The target is a DUF4314 domain-containing protein from Streptomycetaceae.

Target sequence: MLLARVVQTCSGHPSQWDAWTADGQYLYLRYRHGEGCVERHPGPYTDTQETWDDGLSALVVEWDDGTERGVISLEDFLTASGRPALAPGASVSVGTGLGGR

Starting binder sequence: PKREIVEKKGFVAEAVEEGGIIYVDVYKKGKRKNAILELRTFADEPNKPERIMKQFEKKKEEVSKKYGISEEDLKEMVEEVIKEYFQ

Structure prediction before any mutation:
């Protein structure tokens, strides 16, 4: 699973990113209270809030590092997750929107 | 930052805004990072209590079975913390 575009939406408490594969699969990345997770949502055109409300997100990976921290770099997040990873030439930026909003 | 808590029968329901998201977590007392139920809404969404309760209704039965808290007690805790948080 390779990410073509990643947008940091929160830099700490929690650390959050919106991410997309080259074919447009949206992933939600979060590190909160030492727990990291990667959620797959149905597609880039599906509102993230509606996905949560309807119970349609799927957990790709989840881990707990035993801390209470909420700040992690994208590099360390992806390393700890083991899945996904950045594609060569991936776009990485900072933004204000969440989940295609 | 606003934070509300409700305790019942050794469980805690907590409402807090973090990273533009309002979380309602339920956890066993003393085990905050290991929530048994997590409900969430973007802070700028309309109808936040309704969205949280919609998620609750989908998850309540599984959480109740797994952790031995009645659906009624879970509902009361979640509704009370929502009431306190959004009043």
């Amino acid at each position: 699973m390779l990410l073509a575009r990643v947008v940091q939406t929160c830099s700490g408490h929690p650390s959050q990113w919106d991410a997309w594969t080259a074919d447009g699969q949206y992933l939600y990345l979060r590190y909160r209270h030492g727990e990291g997770c990667v959620e797959r949502h149905p597609g880039p055109y599906t509102d993230t809030q509606e996905t949560w409300d309807d119970g349609l997100s799927a957990l790709v990976v989840e881990w707990d590092d035993g801390t209470e921290r909420g700040v992690i770099s994208l590099e360390d997040f992806l390393t700890a997750s083991g899945r996904p990873a950045l594609a060569p030439g991936a776009s990485v930026s900072v933004g204000t929107g969440l989940g295609g909003r | 930052p606003k934070r509300e808590i409700v305790e019942k029968k050794g469980f805690v329901a907590e409402a807090v805004e973090e990273g533009g998201i309002i979380y309602v977590d339920v956890y066993k007392k003393g085990k905050r990072k290991n929530a048994i139920l997590e409900l969430r809404t973007f802070a700028d969404e309309p109808n936040k209590p309704e969205r949280i309760m919609k998620q609750f209704e989908k998850k309540k039965e599984e959480v109740s079975k797994k952790y031995g808290i009645s659906e009624e007690d879970l509902k009361e805790m979640v509704e009370e913390v929502i009431k306190e948080y959004f009043q």

All structures and outcomes described here come from computational prediction, and none has been measured.

Step 1 changes the binder's R to Q at position 40, in strand 4, and R to F at position 51, in helix 1. Predicted binding is greatly reduced. R40 originally pairs with target E39 and rests against W52, while binder R51 pairs with target D53. Losing these salt bridges may be responsible, but the variant cannot be placed reliably, so its contacts are unknown.

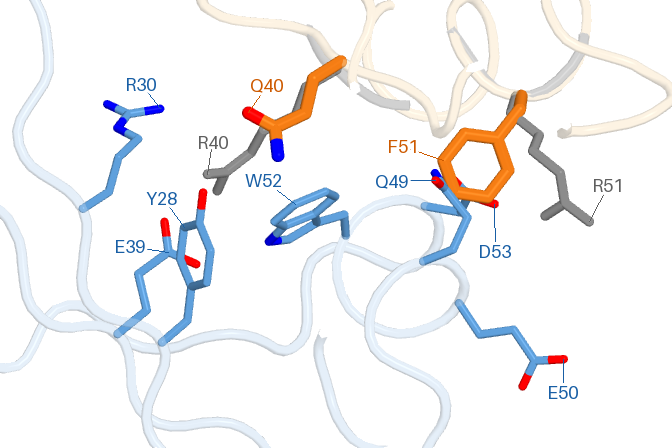
R to Q at position 40 and R to F at position 51, overlaid on the earlier pose near target E39, W52 and D53, with old side chains gray, new ones orange and target residues blue. These views use one predicted model apiece and draw its polar contacts as dashes; the text follows the consensus of the predictions, so the two can differ.

Step 2 changes E to Q at position 18, in strand 2, and Y to E at position 23, in strand 3. Predicted affinity is lower. Position 18 gives up a salt bridge to target R32 for contact with H13. Position 23 exchanges packing against target R30 and R32 for salt bridges, which apparently do not make up for the losses.

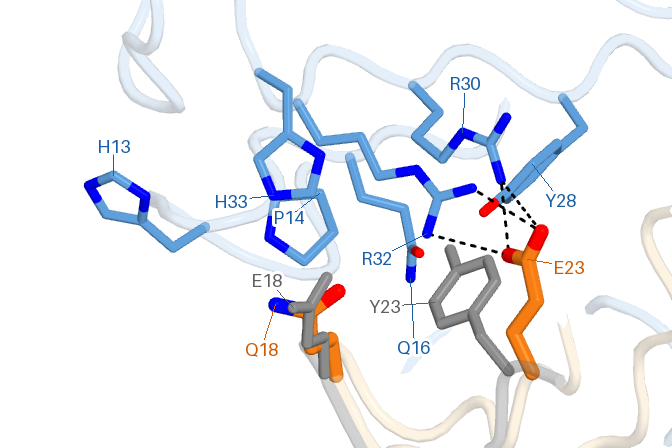
E to Q at position 18 and Y to E at position 23, with target H13, R30 and R32.

Step 3 combines E to I at position 18 with R to E at position 51, and is predicted to weaken binding sharply. No dependable complex emerges. The changes remove the charged partners of target R32 and D53, and a glutamate near D53 could add repulsion.

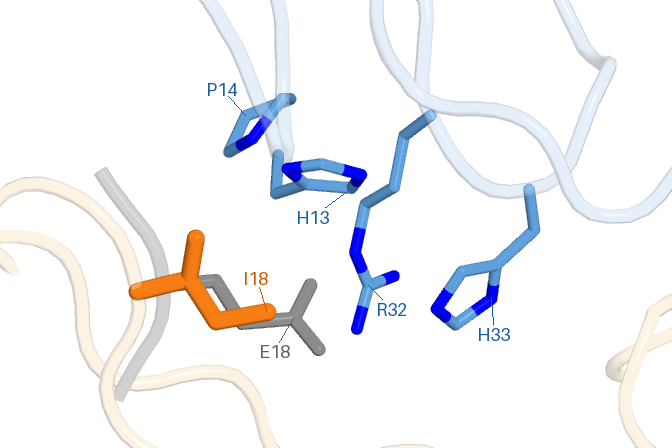
E to I at position 18, overlaid on the earlier pose near target H13, R32 and H33.

Step 4 makes the change of Y to E at position 23 alone. Predicted binding is reduced. E23 again forms salt bridges with target R30 and R32, but binder E38 loses its own bridge to that R32. A ring lying against these arginines seems more useful than another acid competing for them.

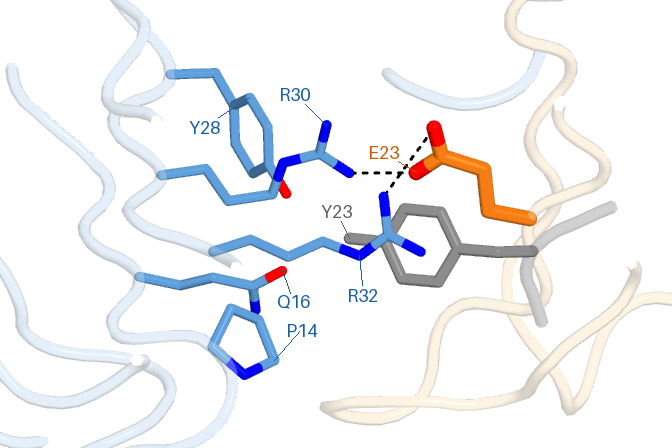
Y to E at position 23, with target R30 and R32.

Step 5 changes T to V at position 41, in strand 4, and A to W at position 43, in the following loop. Predicted binding is improved, and both changes enter the running best. V41 packs against target Q49 where threonine made a hydrogen bond, and W43 grazes target L98 where alanine had no lasting contact. Added nonpolar contact may help, though the two contributions cannot be separated.

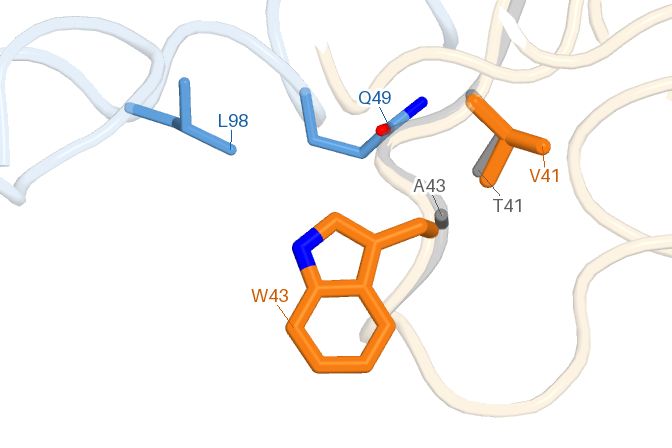
T to V at position 41 and A to W at position 43, with target Q49 and L98.

Step 6 changes Y to F at position 23. Predicted binding is essentially unchanged, and tyrosine stays. Phenylalanine keeps the packing against target R30 and R32 while losing a hydrogen bond to R30, suggesting that the ring matters more than its hydroxyl.

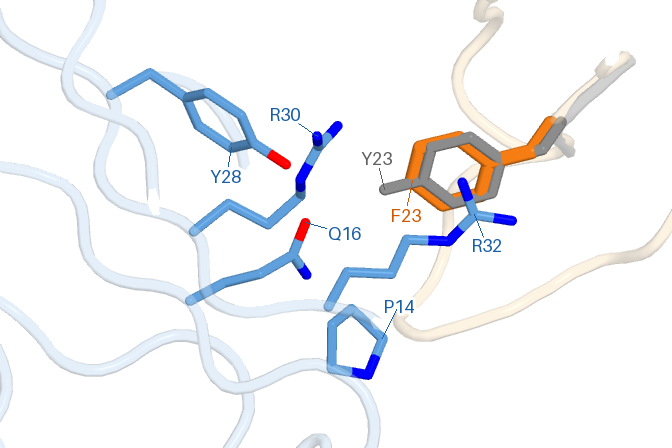
Y to F at position 23, with target R30 and R32.

Step 7 changes N to P at position 34, in a loop, and F to Y at position 42, in strand 4. Predicted affinity is higher, and both are carried forward. Position 34 shifts its faint contact from target D64 to E35. Y42 stays against target T48, Q49, W52 and L98 and reaches R101 instead of G99. Binder K33 gains a hydrogen bond to the backbone of target H33, so proline may steady the loop, but either change could account for the gain.

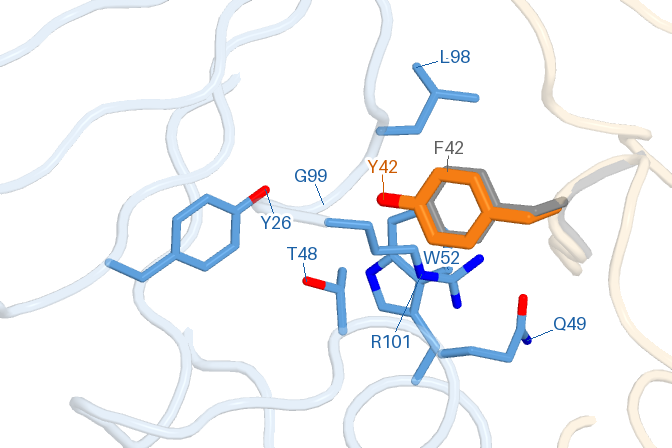
F to Y at position 42, with target T48, Q49, W52, L98 and R101.

Step 8, E to R at position 38 in strand 4, is predicted to weaken binding greatly. Salt bridges to target R30 and R32 give way to bridges with E35 and E62, and binder G19 loses its backbone hydrogen bond to target Q16. The target's arginines appear to need an acid here.

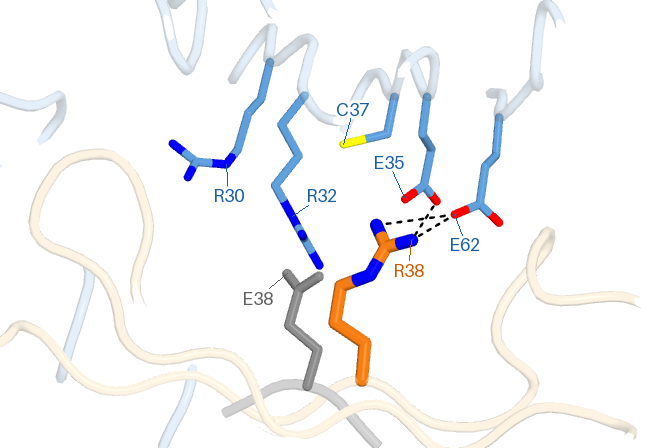
E to R at position 38, with target R30, R32, E35 and E62.

Step 9 changes Y to Q at position 42 and Q to K at position 55, in helix 1. Predicted affinity is about the same, and neither is kept. Q42 trades the ring's broad packing for contact with target T46, while K55 replaces packing and a hydrogen bond at target D53 with a salt bridge. A loss and a gain may cancel.

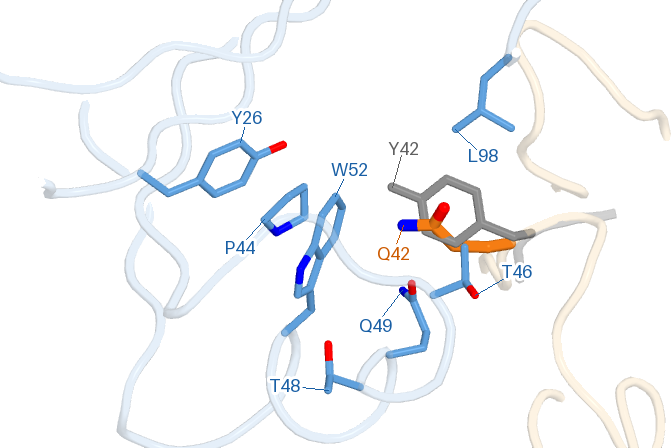
Y to Q at position 42, with target T46, Q49 and W52.

Step 10 pairs P to M at position 1 with Y to F at position 23. Predicted binding is effectively unchanged, so the running best stands. The N-terminal residue has no persistent target contact in either form, and F23 again preserves the packing against target R30 and R32.

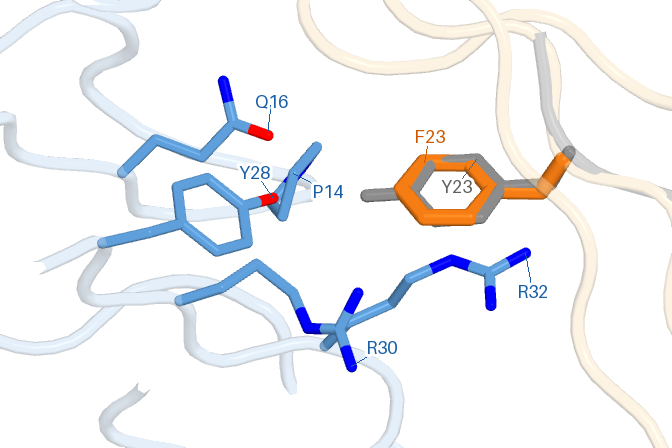
Y to F at position 23, with target Y28, R30 and R32.

Step 11 changes K to F at position 54, in helix 1. Predicted affinity is far lower. The lysine lies against target D53 and pairs with D54, whereas the variant has no reliably modelled placement. An uncharged ring probably suits this acidic patch poorly.

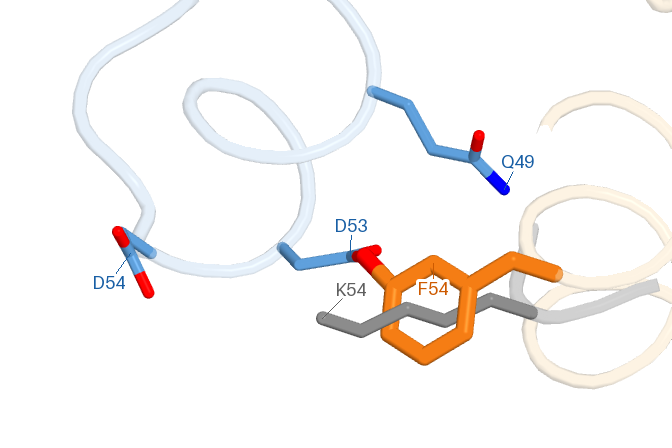
K to F at position 54, with target Q49, D53 and D54.

Step 12, I to V at position 21 in strand 3, leaves predicted binding roughly unchanged and is not retained. Isoleucine packs against target Y28 and W52, while the shorter valine only brushes Q16. That packing seems to contribute little.

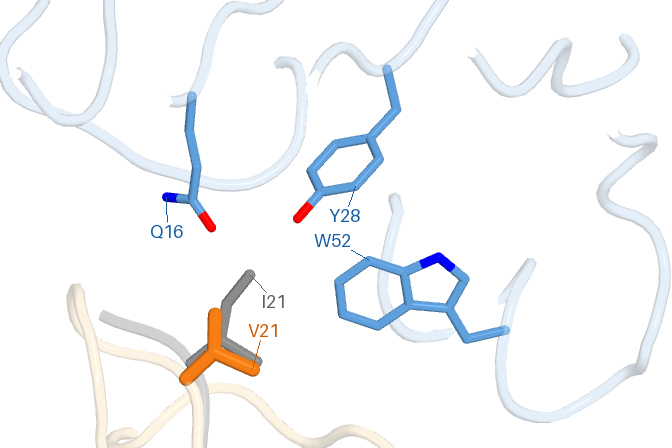
I to V at position 21, with target Q16, Y28 and W52.

Step 13 changes K to Y at position 33, in a loop. Predicted binding is reduced. Lysine forms salt bridges with target D64 and E68 and hydrogen bonds to the backbone of H33 and T67. Tyrosine engages only H33, so the flexible positive side chain likely fits this acidic region better.

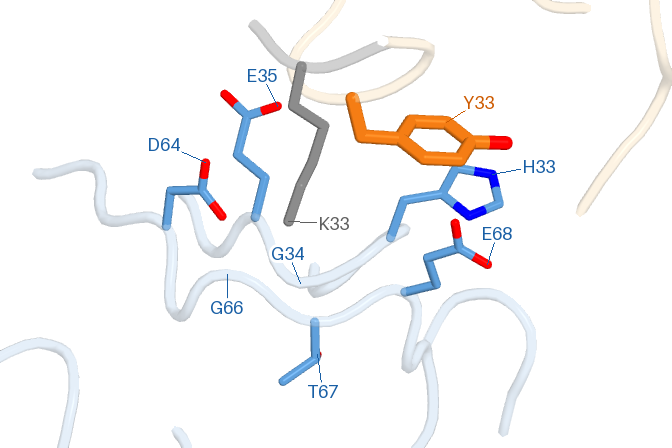
K to Y at position 33, with target H33, D64, T67 and E68.

Step 14 changes E to F at position 45, in the loop after strand 4. This is predicted to strengthen binding and joins the running best. Glutamate pairs with target R101 but also sits near D47, while phenylalanine packs against Q49 and R101. Relief of repulsion and ring contact with the arginine plausibly outweigh the lost salt bridge. Binder E18 and G19 also gain hydrogen bonds to target H33 and H13, respectively.

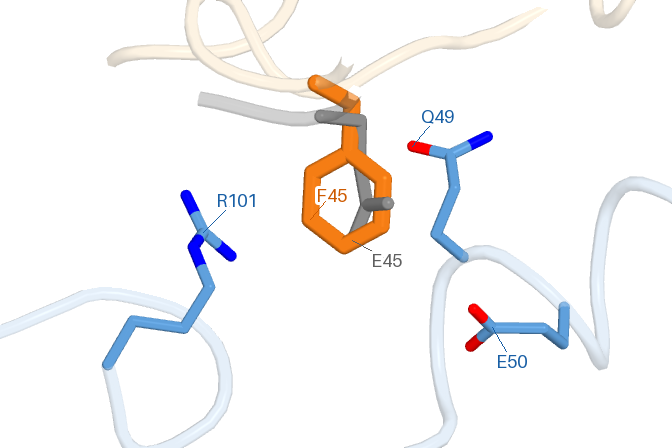
E to F at position 45, with target Q49 and R101.

Step 15 changes R to K at position 51 and K to V at position 58, both in helix 1. Predicted affinity is lower. K51 preserves arginine's contacts with target Q49 and D53, whereas V58 loses the packing against target D54 and only skims D53 and G55. This points toward position 58, although neither change is tested alone.

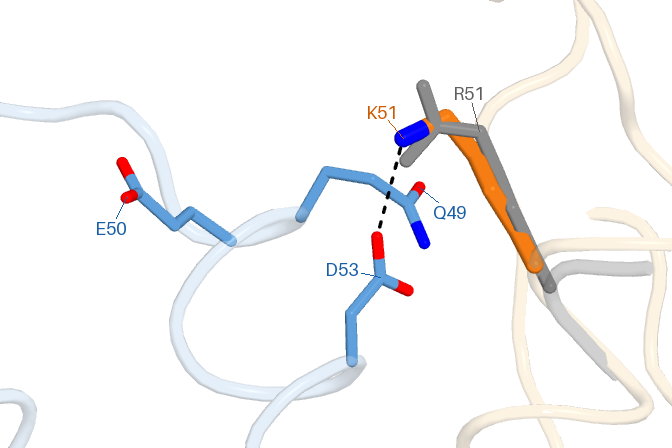
R to K at position 51, with target Q49 and D53.

Step 16 changes R to S at position 32, in a loop, and Q to K at position 55. Predicted binding is strongly reduced. Position 32 leaves target H33 for a hydrogen bond to E68. Position 55 loses its packing against target W52 and D53 and bonds to the W52 backbone instead. K55 is tolerated in step 9, which casts suspicion on the serine, but the lysine makes different contacts there.

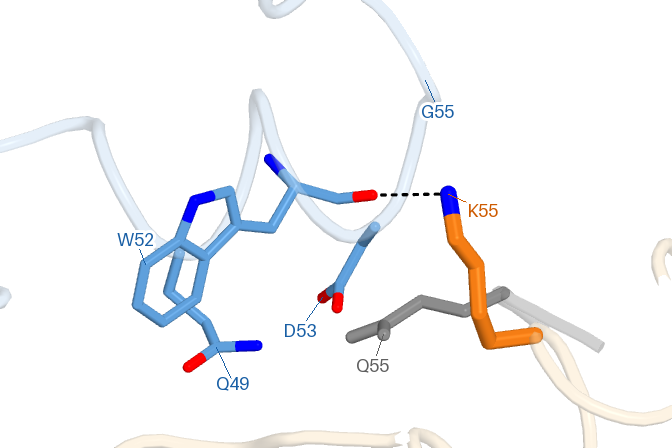
Q to K at position 55, with target W52 and D53.

Step 17 changes D to S at position 25, in strand 3, and V to Y at position 41. Predicted affinity is much lower. Serine cannot keep the salt bridge to target R32, and tyrosine makes only glancing contact with target Q49, against which valine packs. Lost charge pairing, excess bulk or both may be responsible.

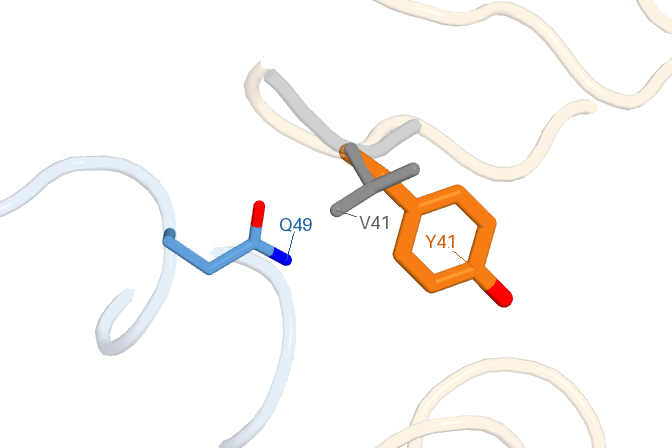
V to Y at position 41, with target Q49.

Step 18, E to K at position 18, is predicted to weaken binding. Glutamate pairs with target R32 and hydrogen bonds to H33, while lysine merely grazes H13 and P14. Every variant lacking this glutamate fares worse, consistent with a preference for negative charge.

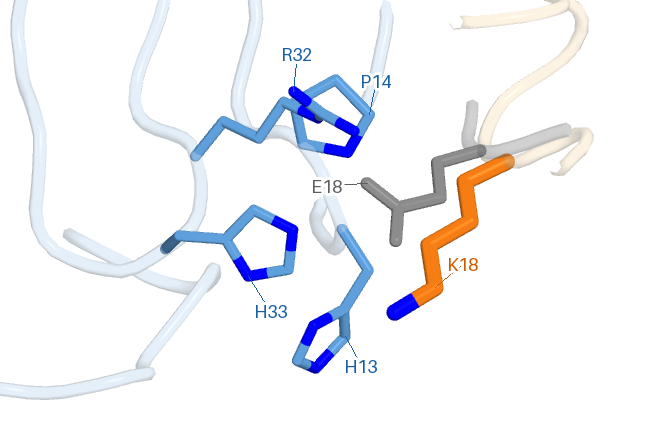
E to K at position 18, with target H13, P14, R32 and H33.

The best design overall comes from step 14 and carries P34, V41, Y42, W43 and F45. Its complex is modelled with confidence, and its predicted binding is greatly improved over the start.

Final binder sequence: PKREIVEKKGFVAEAVEEGGIIYVDVYKKGKRKPAILELRVYWDFPNKPERIMKQFEKKKEEVSKKYGISEEDLKEMVEEVIKEYFQ

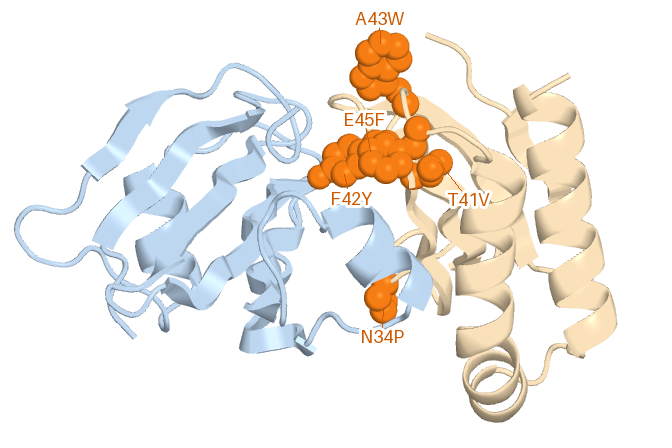
The final complex, with the target pale blue, the binder pale orange and side chains that differ from the start as orange spheres.

The predictions favor a binder that matches the target's charged patches. Around target R30 and R32, they favor acids at binder positions 18, 38 and probably 25, with an aromatic ring at 23. The target's acidic regions are best met by binder K33, facing D64 and E68, and by a positive helix face, with K54 and probably R51 and K58, facing D53 and D54. Near target Q49, L98 and R101, the predictions favor phenylalanine at binder position 45. Binder V41 with W43, and P34 with Y42, are supported only as pairs, while position 21 tolerates valine and position 23 can spare its hydroxyl. The predictions disfavor reversing the charge at 18 or 38, placing an acid at 23, and replacing the lysine at 33 or 54 with an aromatic residue.